Target, endoribonuclease YbeY from a Chloroflexota bacterium: MSPPPREAVQIDFSIENGLAAQWDEPRIGALVREIVGRELPAGNQYRISLHLVSDETIRALNAEHRGKDVHTDVLSFPLHDPSGMRFVLPPDRPAHLGDVVVSHPRAAEQASEFGHSLDREIGYLVAHGVLHVLGYDHEADADRRRMRAKEEEALRPLGFTR

Starting design, a 93-residue minibinder: MPFSFEDFEEFDDDEELAEKLDEGDQLFIKITGFLLYRKAAKGKKLSKKEKKKLKKIAKVLRALAKKDPDFLDSPNGFYLEEILDFIDKVASQ

The predicted pose of the binder on its target:
Amino acid sequence: MSPPPREAVQIDFSIENGLAAQWDEPRIGALVREIVGRELPAGNQYRISLHLVSDETIRALNAEHRGKDVHTDVLSFPLHDPSGMRFVLPPDRPAHLGDVVVSHPRAAEQASEFGHSLDREIGYLVAHGVLHVLGYDHEADADRRRMRAKEEEALRPLGFTR
Amino acid sequence: MPFSFEDFEEFDDDEELAEKLDEGDQLFIKITGFLLYRKAAKGKKLSKKEKKKLKKIAKVLRALAKKDPDFLDSPNGFYLEEILDFIDKVASQ
Repeated sequence: MSPPPREAVQIDFSIENGLAAQWDEPRIGALVREIVGRELPAGNQYRISLHLVSDETIRALNAEHRGKDVHTDVLSFPLHDPSGMRFVLPPDRPAHLGDVVVSHPRAAEQASEFGHSLDREIGYLVAHGVLHVLGYDHEADADRRRMRAKEEEALRPLGFTR
Repeated sequence: MPFSFEDFEEFDDDEELAEKLDEGDQLFIKITGFLLYRKAAKGKKLSKKEKKKLKKIAKVLRALAKKDPDFLDSPNGFYLEEILDFIDKVASQ
């Protein structure tokens, strides 16, 4: 068994082999903990996995699981389904919320287009992906506005400028 | 090796297949398995094809864990033992 976690939210940072990439783990970790802390009950242990991947990998995931063989910047795969899924883990282990998959080349391209640092762009994509893992979507306009507001609320205090 | 489920399913030796998978392949397999696992955990029936796919995924994930002791601590191997036991139950139904 793994040792008991010290933090309410455990974050796995993954980088696909061959990418000249890195995570700003302290800053991204703070961002994710802020979002999860605002959205989920205190007193539980959570775990979430963040992946920087190639465009080839994210396209394969998008095609296989979304039926869309197009480029995309971020995909989210929630394991917990709050609409009534009976996802049960032992109470002494973190609940795995899901996976957020970010295309590093796509993020770099977008950062360049917008005149942002790469770290800043990855922060926006992670915030978006984490909210999707937590069950937010943007099908309706009201949901889209609410989700964007939550993204901004988490990003601004941590220095991720617009 | 091409990353397609047809090639993946046709590969007889799970340990040799595990040796050929890169990290993107491993993520793809993890996500596919977890989505099928989640479908079953919601009480939905898996098709015969989906159960076969899930069984193959479980075998390859076990082979990855056997080959690389650090895999179980990695994001792609987290909770593997408990998930695999559940997958075996569901796939045998």

The site on YbeY combined hydrophobic residues (Leu61, Phe77, Leu79, Val101) with histidines (His51, His65) and charged groups (Arg47, Glu64, Asp99). The binder laid its third helix across it, while a later loop reached toward target Asp12 and His96. All structures and effects on binding here were predicted, not measured, and may be mistaken.

Each trial mutated the parent, meaning the best binder design up to that point.

## Trial 1: Leu27 and Pro75

With histidine in place of Leu27 and serine in place of Pro75, the design was predicted to bind far worse. Leu27, on helix 3, had rested against target His51, Leu61 and Val101, and loop residue Pro75 against target Asp12 and Ser14. Polar replacements may have spoiled either patch, but the variant could not be placed reliably.

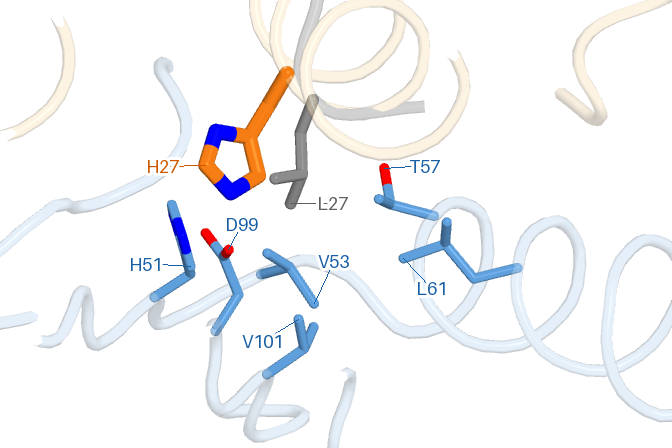
Histidine (orange) in place of Leu27 (gray), overlaid on the parent's pose near target His51, Leu61 and Val101 (blue). Each close-up shows one of several predicted models, with close polar atoms joined by dashes; some don't hold up in repeat predictions, and the text doesn't count them.

## Trial 2: Phe28 and Tyr79

Leucine in place of Phe28 and methionine in place of Tyr79 were expected to enhance affinity, and both were kept. Leu28 preserved the packing against target Ala60, Leu61 and Glu64, so the aromatic ring seemed dispensable. In the loop, Met79 traded tyrosine's contacts with target Leu89, Arg93 and Pro94 for target His96. Either mutation could explain the gain.

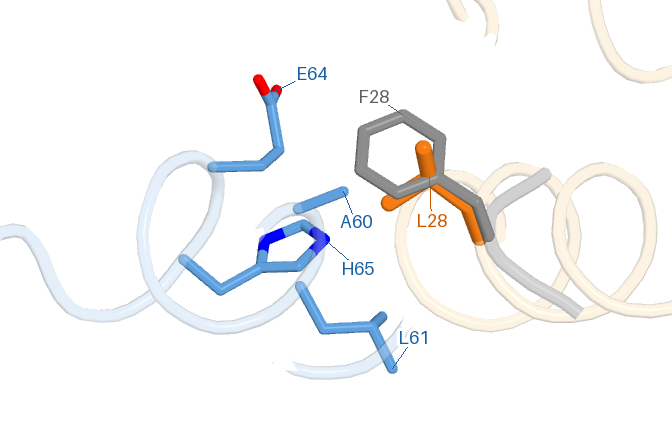
Leucine in place of Phe28, beside target Ala60, Leu61 and Glu64.

## Trial 3: Phe3, Met79 and Leu80

A variant with lysine in place of Phe3, glutamine in place of Met79 and aspartate in place of Leu80 was predicted to bind better and became the parent. Gln79 hydrogen-bonded to target Asp12, Ser49 and His96, where methionine had only packed against His96. Asp80 gave a previously idle position a salt bridge to target Arg93, while position 3 remained without a stable contact. Polar loop residues probably suited this polar surface.

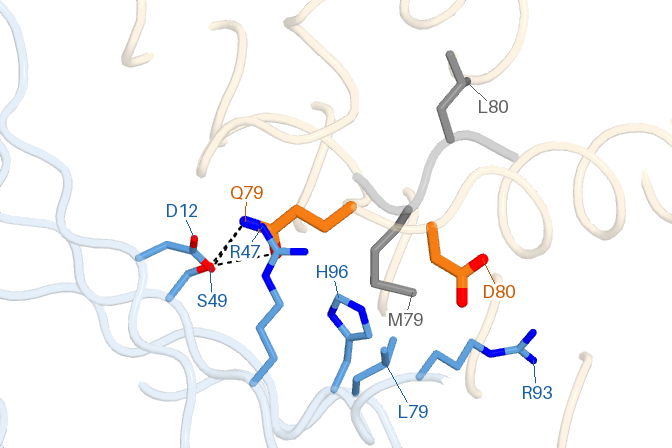
Glutamine and aspartate in place of Met79 and Leu80, with target Asp12, Ser49 and Arg93.

## Trial 4: Leu27, Leu28 and Leu35

Tyrosine in place of Leu27, asparagine in place of Leu28 and isoleucine in place of Leu35 were expected to reduce affinity sharply. The leucines had covered a strip including target Leu61, Val101 and Phe77. No dependable pose emerged, so added bulk, polarity and branching all remained possible causes.

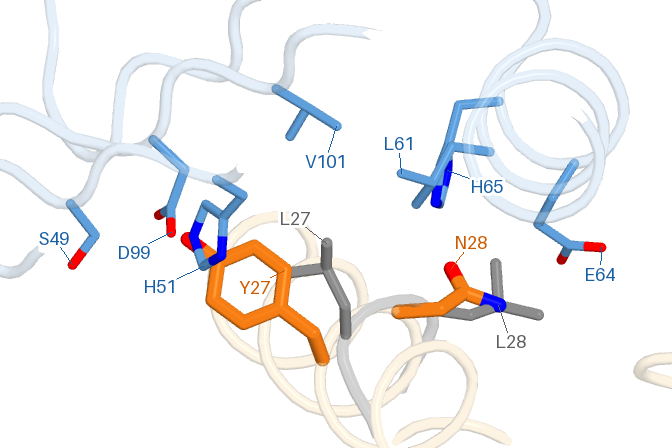
Tyrosine and asparagine in place of Leu27 and Leu28, overlaid on the parent's pose near target His51 and Leu61.

## Trial 5: Phe5 and Asp73

Predicted binding was far worse with asparagine in place of Phe5 and isoleucine in place of Asp73. Phe5, on helix 1, had only grazed target Glu64, whereas Asp73 had held target Arg47 through a salt bridge and a backbone hydrogen bond. Neither replacement engaged the target, and the binder shifted, perhaps because its loop or fold was disturbed.

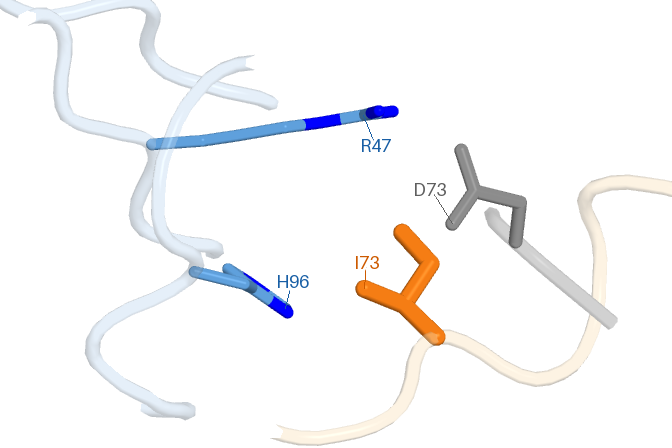
Isoleucine in place of Asp73 near target Arg47 and His96, with the parent overlaid on the new pose.

## Trial 6: Met1 and Lys42

Serine in place of Met1 and arginine in place of Lys42 were expected to enhance affinity and were carried forward. Position 1 had no lasting contact either way. Arg42, on helix 3, formed a salt bridge with target Asp81, which the parent's lysine merely touched, so arginine's reach may have helped. Binder Asp73 lost its bonds to target Arg47, suggesting they were not essential.

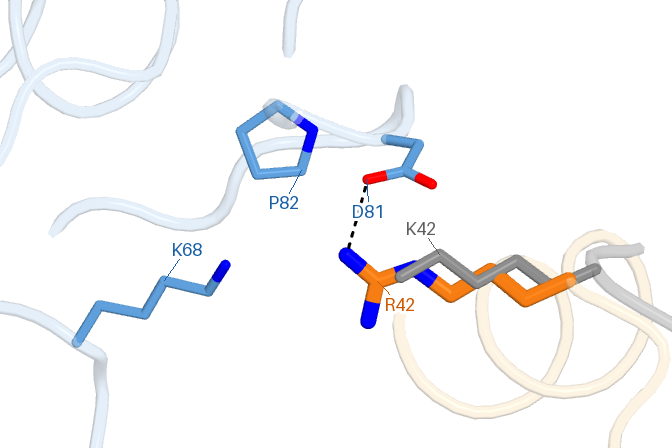
Arginine in place of Lys42, with target Asp81 and Pro82.

## Trial 7: Glu23

Aspartate in place of Glu23 left predicted affinity about unchanged, and the parent stayed. The shorter acid still touched target Glu16 and hydrogen-bonded to the backbone of target Asn17, which probably explained the tolerance.

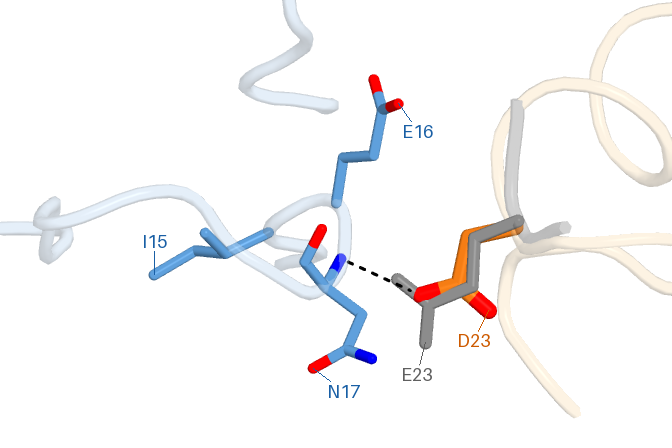
Aspartate in place of Glu23, beside target Glu16 and Asn17.

## Trial 8: Leu28, Ile31 and Arg42

With tryptophan in place of Leu28, glutamine in place of Ile31 and tyrosine in place of Arg42, the design was predicted to bind much worse. Its position on the target was uncertain. Tryptophan may have crowded target Leu61 and Glu64, and glutamine may have fitted poorly where isoleucine met target Leu61 and Phe77. Tyrosine also lacked the charge to pair with target Asp81.

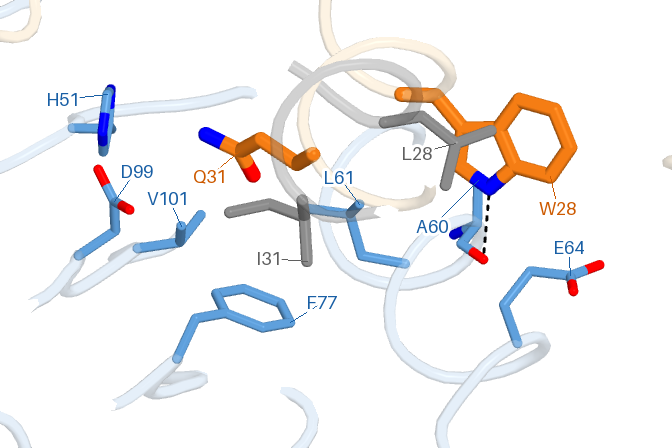
Tryptophan and glutamine in place of Leu28 and Ile31, with target Leu61, Glu64 and Phe77.

## Trial 9: Leu28, Lys30 and Tyr37

A large drop in affinity was expected from alanine in place of Leu28, arginine in place of Lys30 and proline in place of Tyr37. The original residues had met target Leu61, Asp99 and Leu79, respectively, but the variant gave no trustworthy pose. Proline, which cannot donate a backbone hydrogen bond, may have disrupted helix 3, though its effect was not isolated.

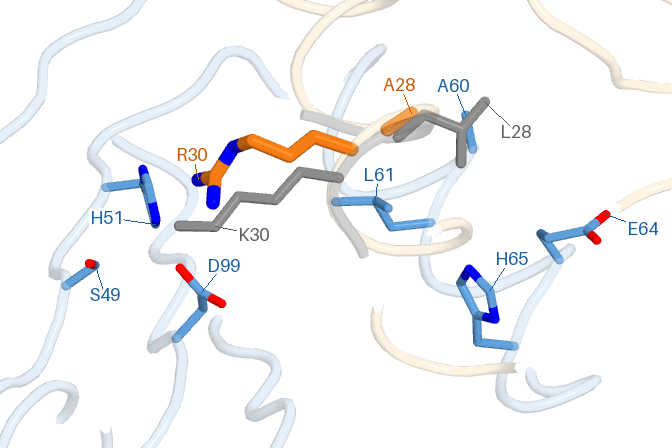
Alanine and arginine in place of Leu28 and Lys30, with target Leu61 and Asp99.

## Trial 10: Phe5

Isoleucine in place of Phe5 was predicted to make little difference and was not kept. Packing against target Glu64 replaced a backbone hydrogen bond to it, suggesting this position did not need a ring.

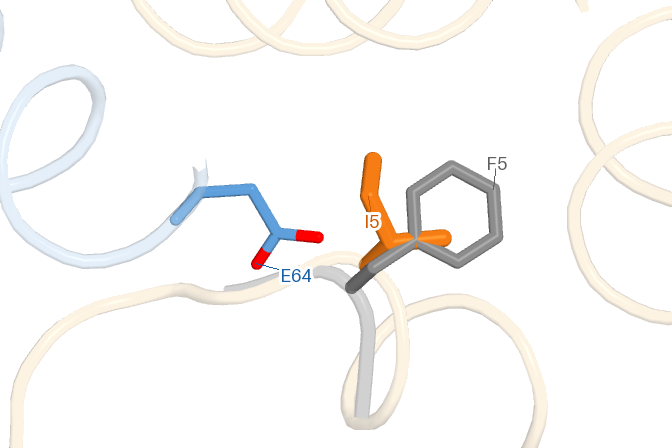
Isoleucine in place of Phe5, beside target Glu64.

## Trial 11: Ile31 and Arg38

Histidine in place of Ile31 and threonine in place of Arg38 were expected to reduce affinity. His31 gained a hydrogen bond to target Asp99 but lost target Leu61 and His65. Thr38 only brushed target Pro78, where arginine had lain along Pro78, Leu79 and Pro82. The new bond apparently could not repay the lost packing.

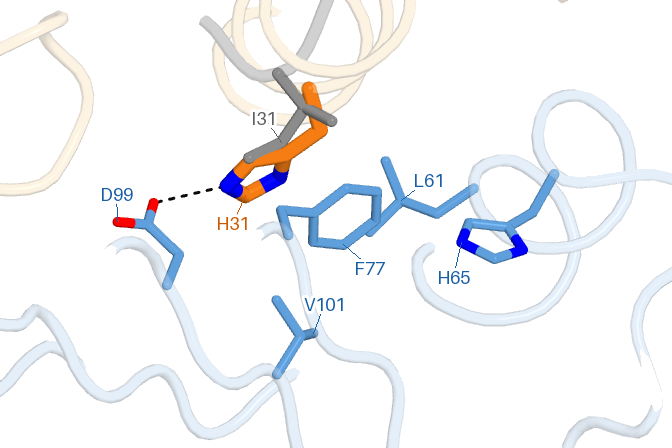
Histidine in place of Ile31, with target Leu61, Phe77 and Asp99.

## Trial 12: Leu27 and Tyr37

The variant with tyrosine in place of Leu27 and tryptophan in place of Tyr37 was predicted to bind far worse. Trp37 kept the contact with target Leu79. Tyr27 hydrogen-bonded to target His51 but left target Leu61 and Val101, and the binder moved, suggesting the ring did not fit leucine's space.

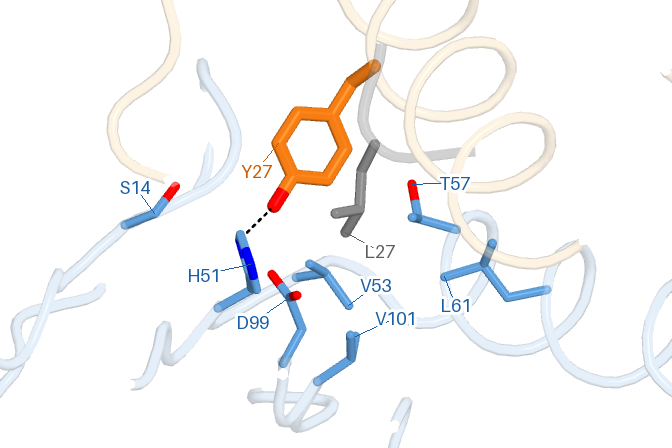
Tyrosine in place of Leu27, with target His51, Val53 and Leu61.

## Trial 13: Leu27 and Pro75

Threonine in place of Leu27 and histidine in place of Pro75 were expected to reduce affinity greatly. Both positions lost their packing, the pose changed, and binder Lys30 gave up its salt bridge to target Asp99. Threonine was plausibly too short and polar, although losing the rigid proline could also have mattered.

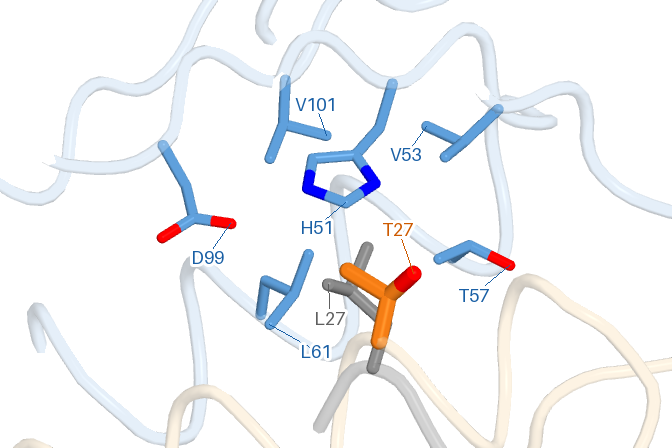
Threonine in place of Leu27, with target His51, Leu61 and Val101.

## Trial 14: Phe34

With glutamine in place of Phe34, the design was predicted to bind better and became the parent. Gln34, on helix 3, retained the packing against target Leu79 and added a hydrogen bond to target Asp99. It probably succeeded by serving both its hydrophobic and its charged neighbor.

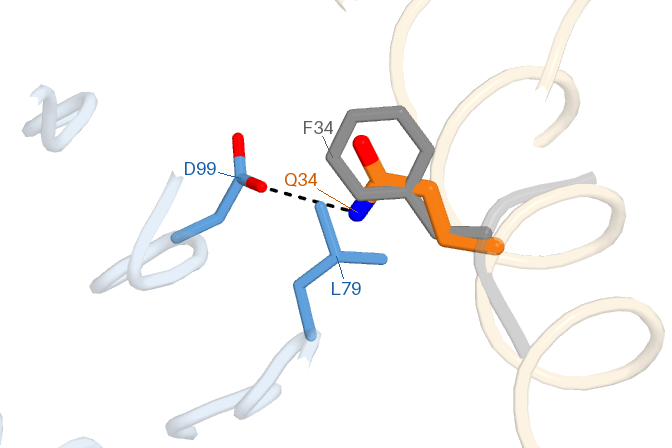
Glutamine in place of Phe34, with target Leu79 and Asp99.

## Trial 15: Lys3, Pro75 and Ile83

Much worse binding was predicted for arginine in place of Lys3, leucine in place of Pro75 and methionine in place of Ile83. The binder shifted, and position 3 lost target Glu56, position 75 lost target Asp12 and Ser14, and position 83, on helix 5, lost target Leu79. Proline may have held the loop in shape, but the effects could not be separated.

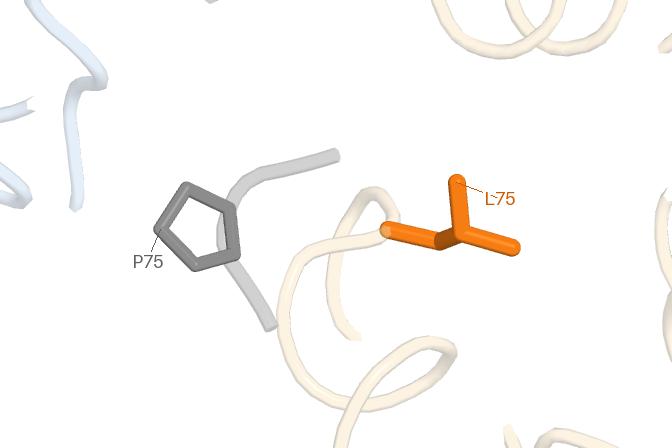
Leucine in place of Pro75, with the parent overlaid on the new pose.

## Trial 16: Phe5, Leu28 and Lys53

Valine in place of both Phe5 and Leu28, with proline in place of Lys53, was expected to reduce affinity. All three original residues had engaged target Glu64. Val5 scarcely reached it, Val28 kept only target Leu61, and Pro53 removed a salt bridge while possibly straining helix 4.

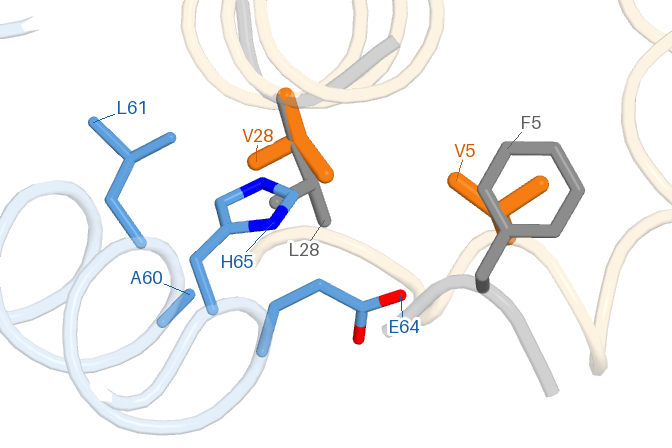
Valines in place of Phe5 and Leu28, with target Leu61 and Glu64.

## Trial 17: Leu27, Gln34 and Leu35

Glutamine in place of Leu27, glutamate in place of Gln34 and methionine in place of Leu35 gave a design predicted to bind far worse. In an altered pose, Gln27 left leucine's patch for target Ser14, Glu16 and Thr57. Glu34 put a likely repulsive charge beside target Asp99 instead of a hydrogen bond. Met35 still met target His65 and Phe77.

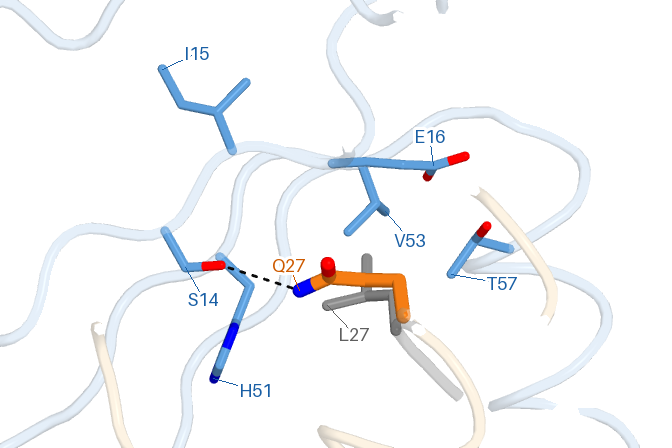
Glutamine in place of Leu27 near target Ser14, Glu16 and Thr57, with the parent overlaid on the new pose.

## Trial 18: Leu27 and Ile31

Valine in place of Leu27 and glycine in place of Ile31 were expected to reduce affinity steeply. Val27 kept target His51 and Val101 but exchanged Leu61 for Val53 and Thr57. Gly31 hardly reached target Leu61 and Phe77, probably leaving a cavity and loosening the helix.

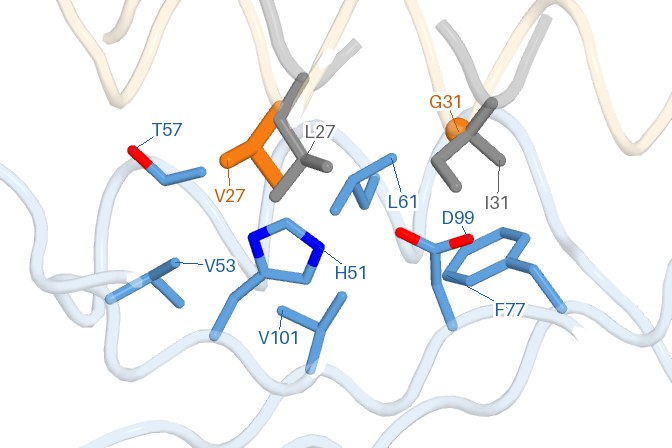
Valine and glycine in place of Leu27 and Ile31, with target Leu61, Phe77 and Val101.

## The resulting design

The best design came from trial 14: SPKSFEDFEEFDDDEELAEKLDEGDQLLIKITGQLLYRKAARGKKLSKKEKKKLKKIAKVLRALAKKDPDFLDSPNGFQDEEILDFIDKVASQ

It carried Ser1, Lys3, Leu28, Gln34, Arg42, Gln79 and Asp80, and was predicted to bind far better than the start. Its interface was modelled with confidence, although the salt bridges of Arg42 and Asp80 and the bonds from Gln79 to target Asp12 and Ser49 no longer appeared.

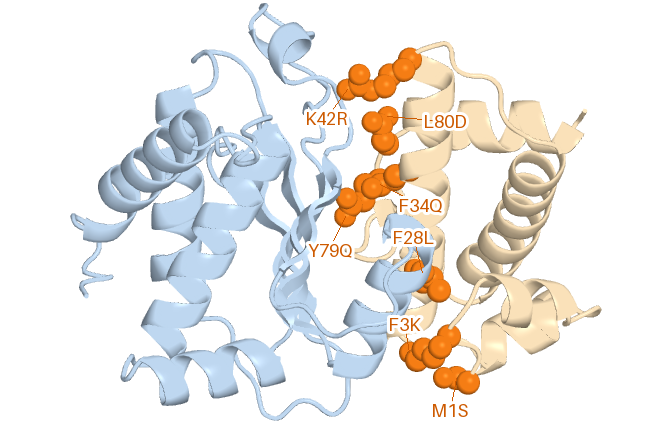
The final complex, with the target pale blue, the binder pale orange and mutated side chains as orange spheres.

The predictions favored an aliphatic face on binder helix 3: Leu27 against target His51, Leu61 and Val101, Leu28 against target Leu61 and Glu64, and Ile31 and Leu35 over target Phe77. Beside it, they favored polar partners, with Lys30 and Gln34 at target Asp99 and Lys53 at target Glu64. The preferred loop had Pro75 and polar residues at 79 and 80. Position 23 accepted either acid, and position 5 phenylalanine or isoleucine.

Every variant that replaced Leu27, Ile31 or Pro75 was predicted to bind worse, though always alongside other mutations. With the same caveat, the predictions argued against prolines within helices, an acid facing target Asp99, and hydrogen bonds gained at the cost of hydrophobic packing.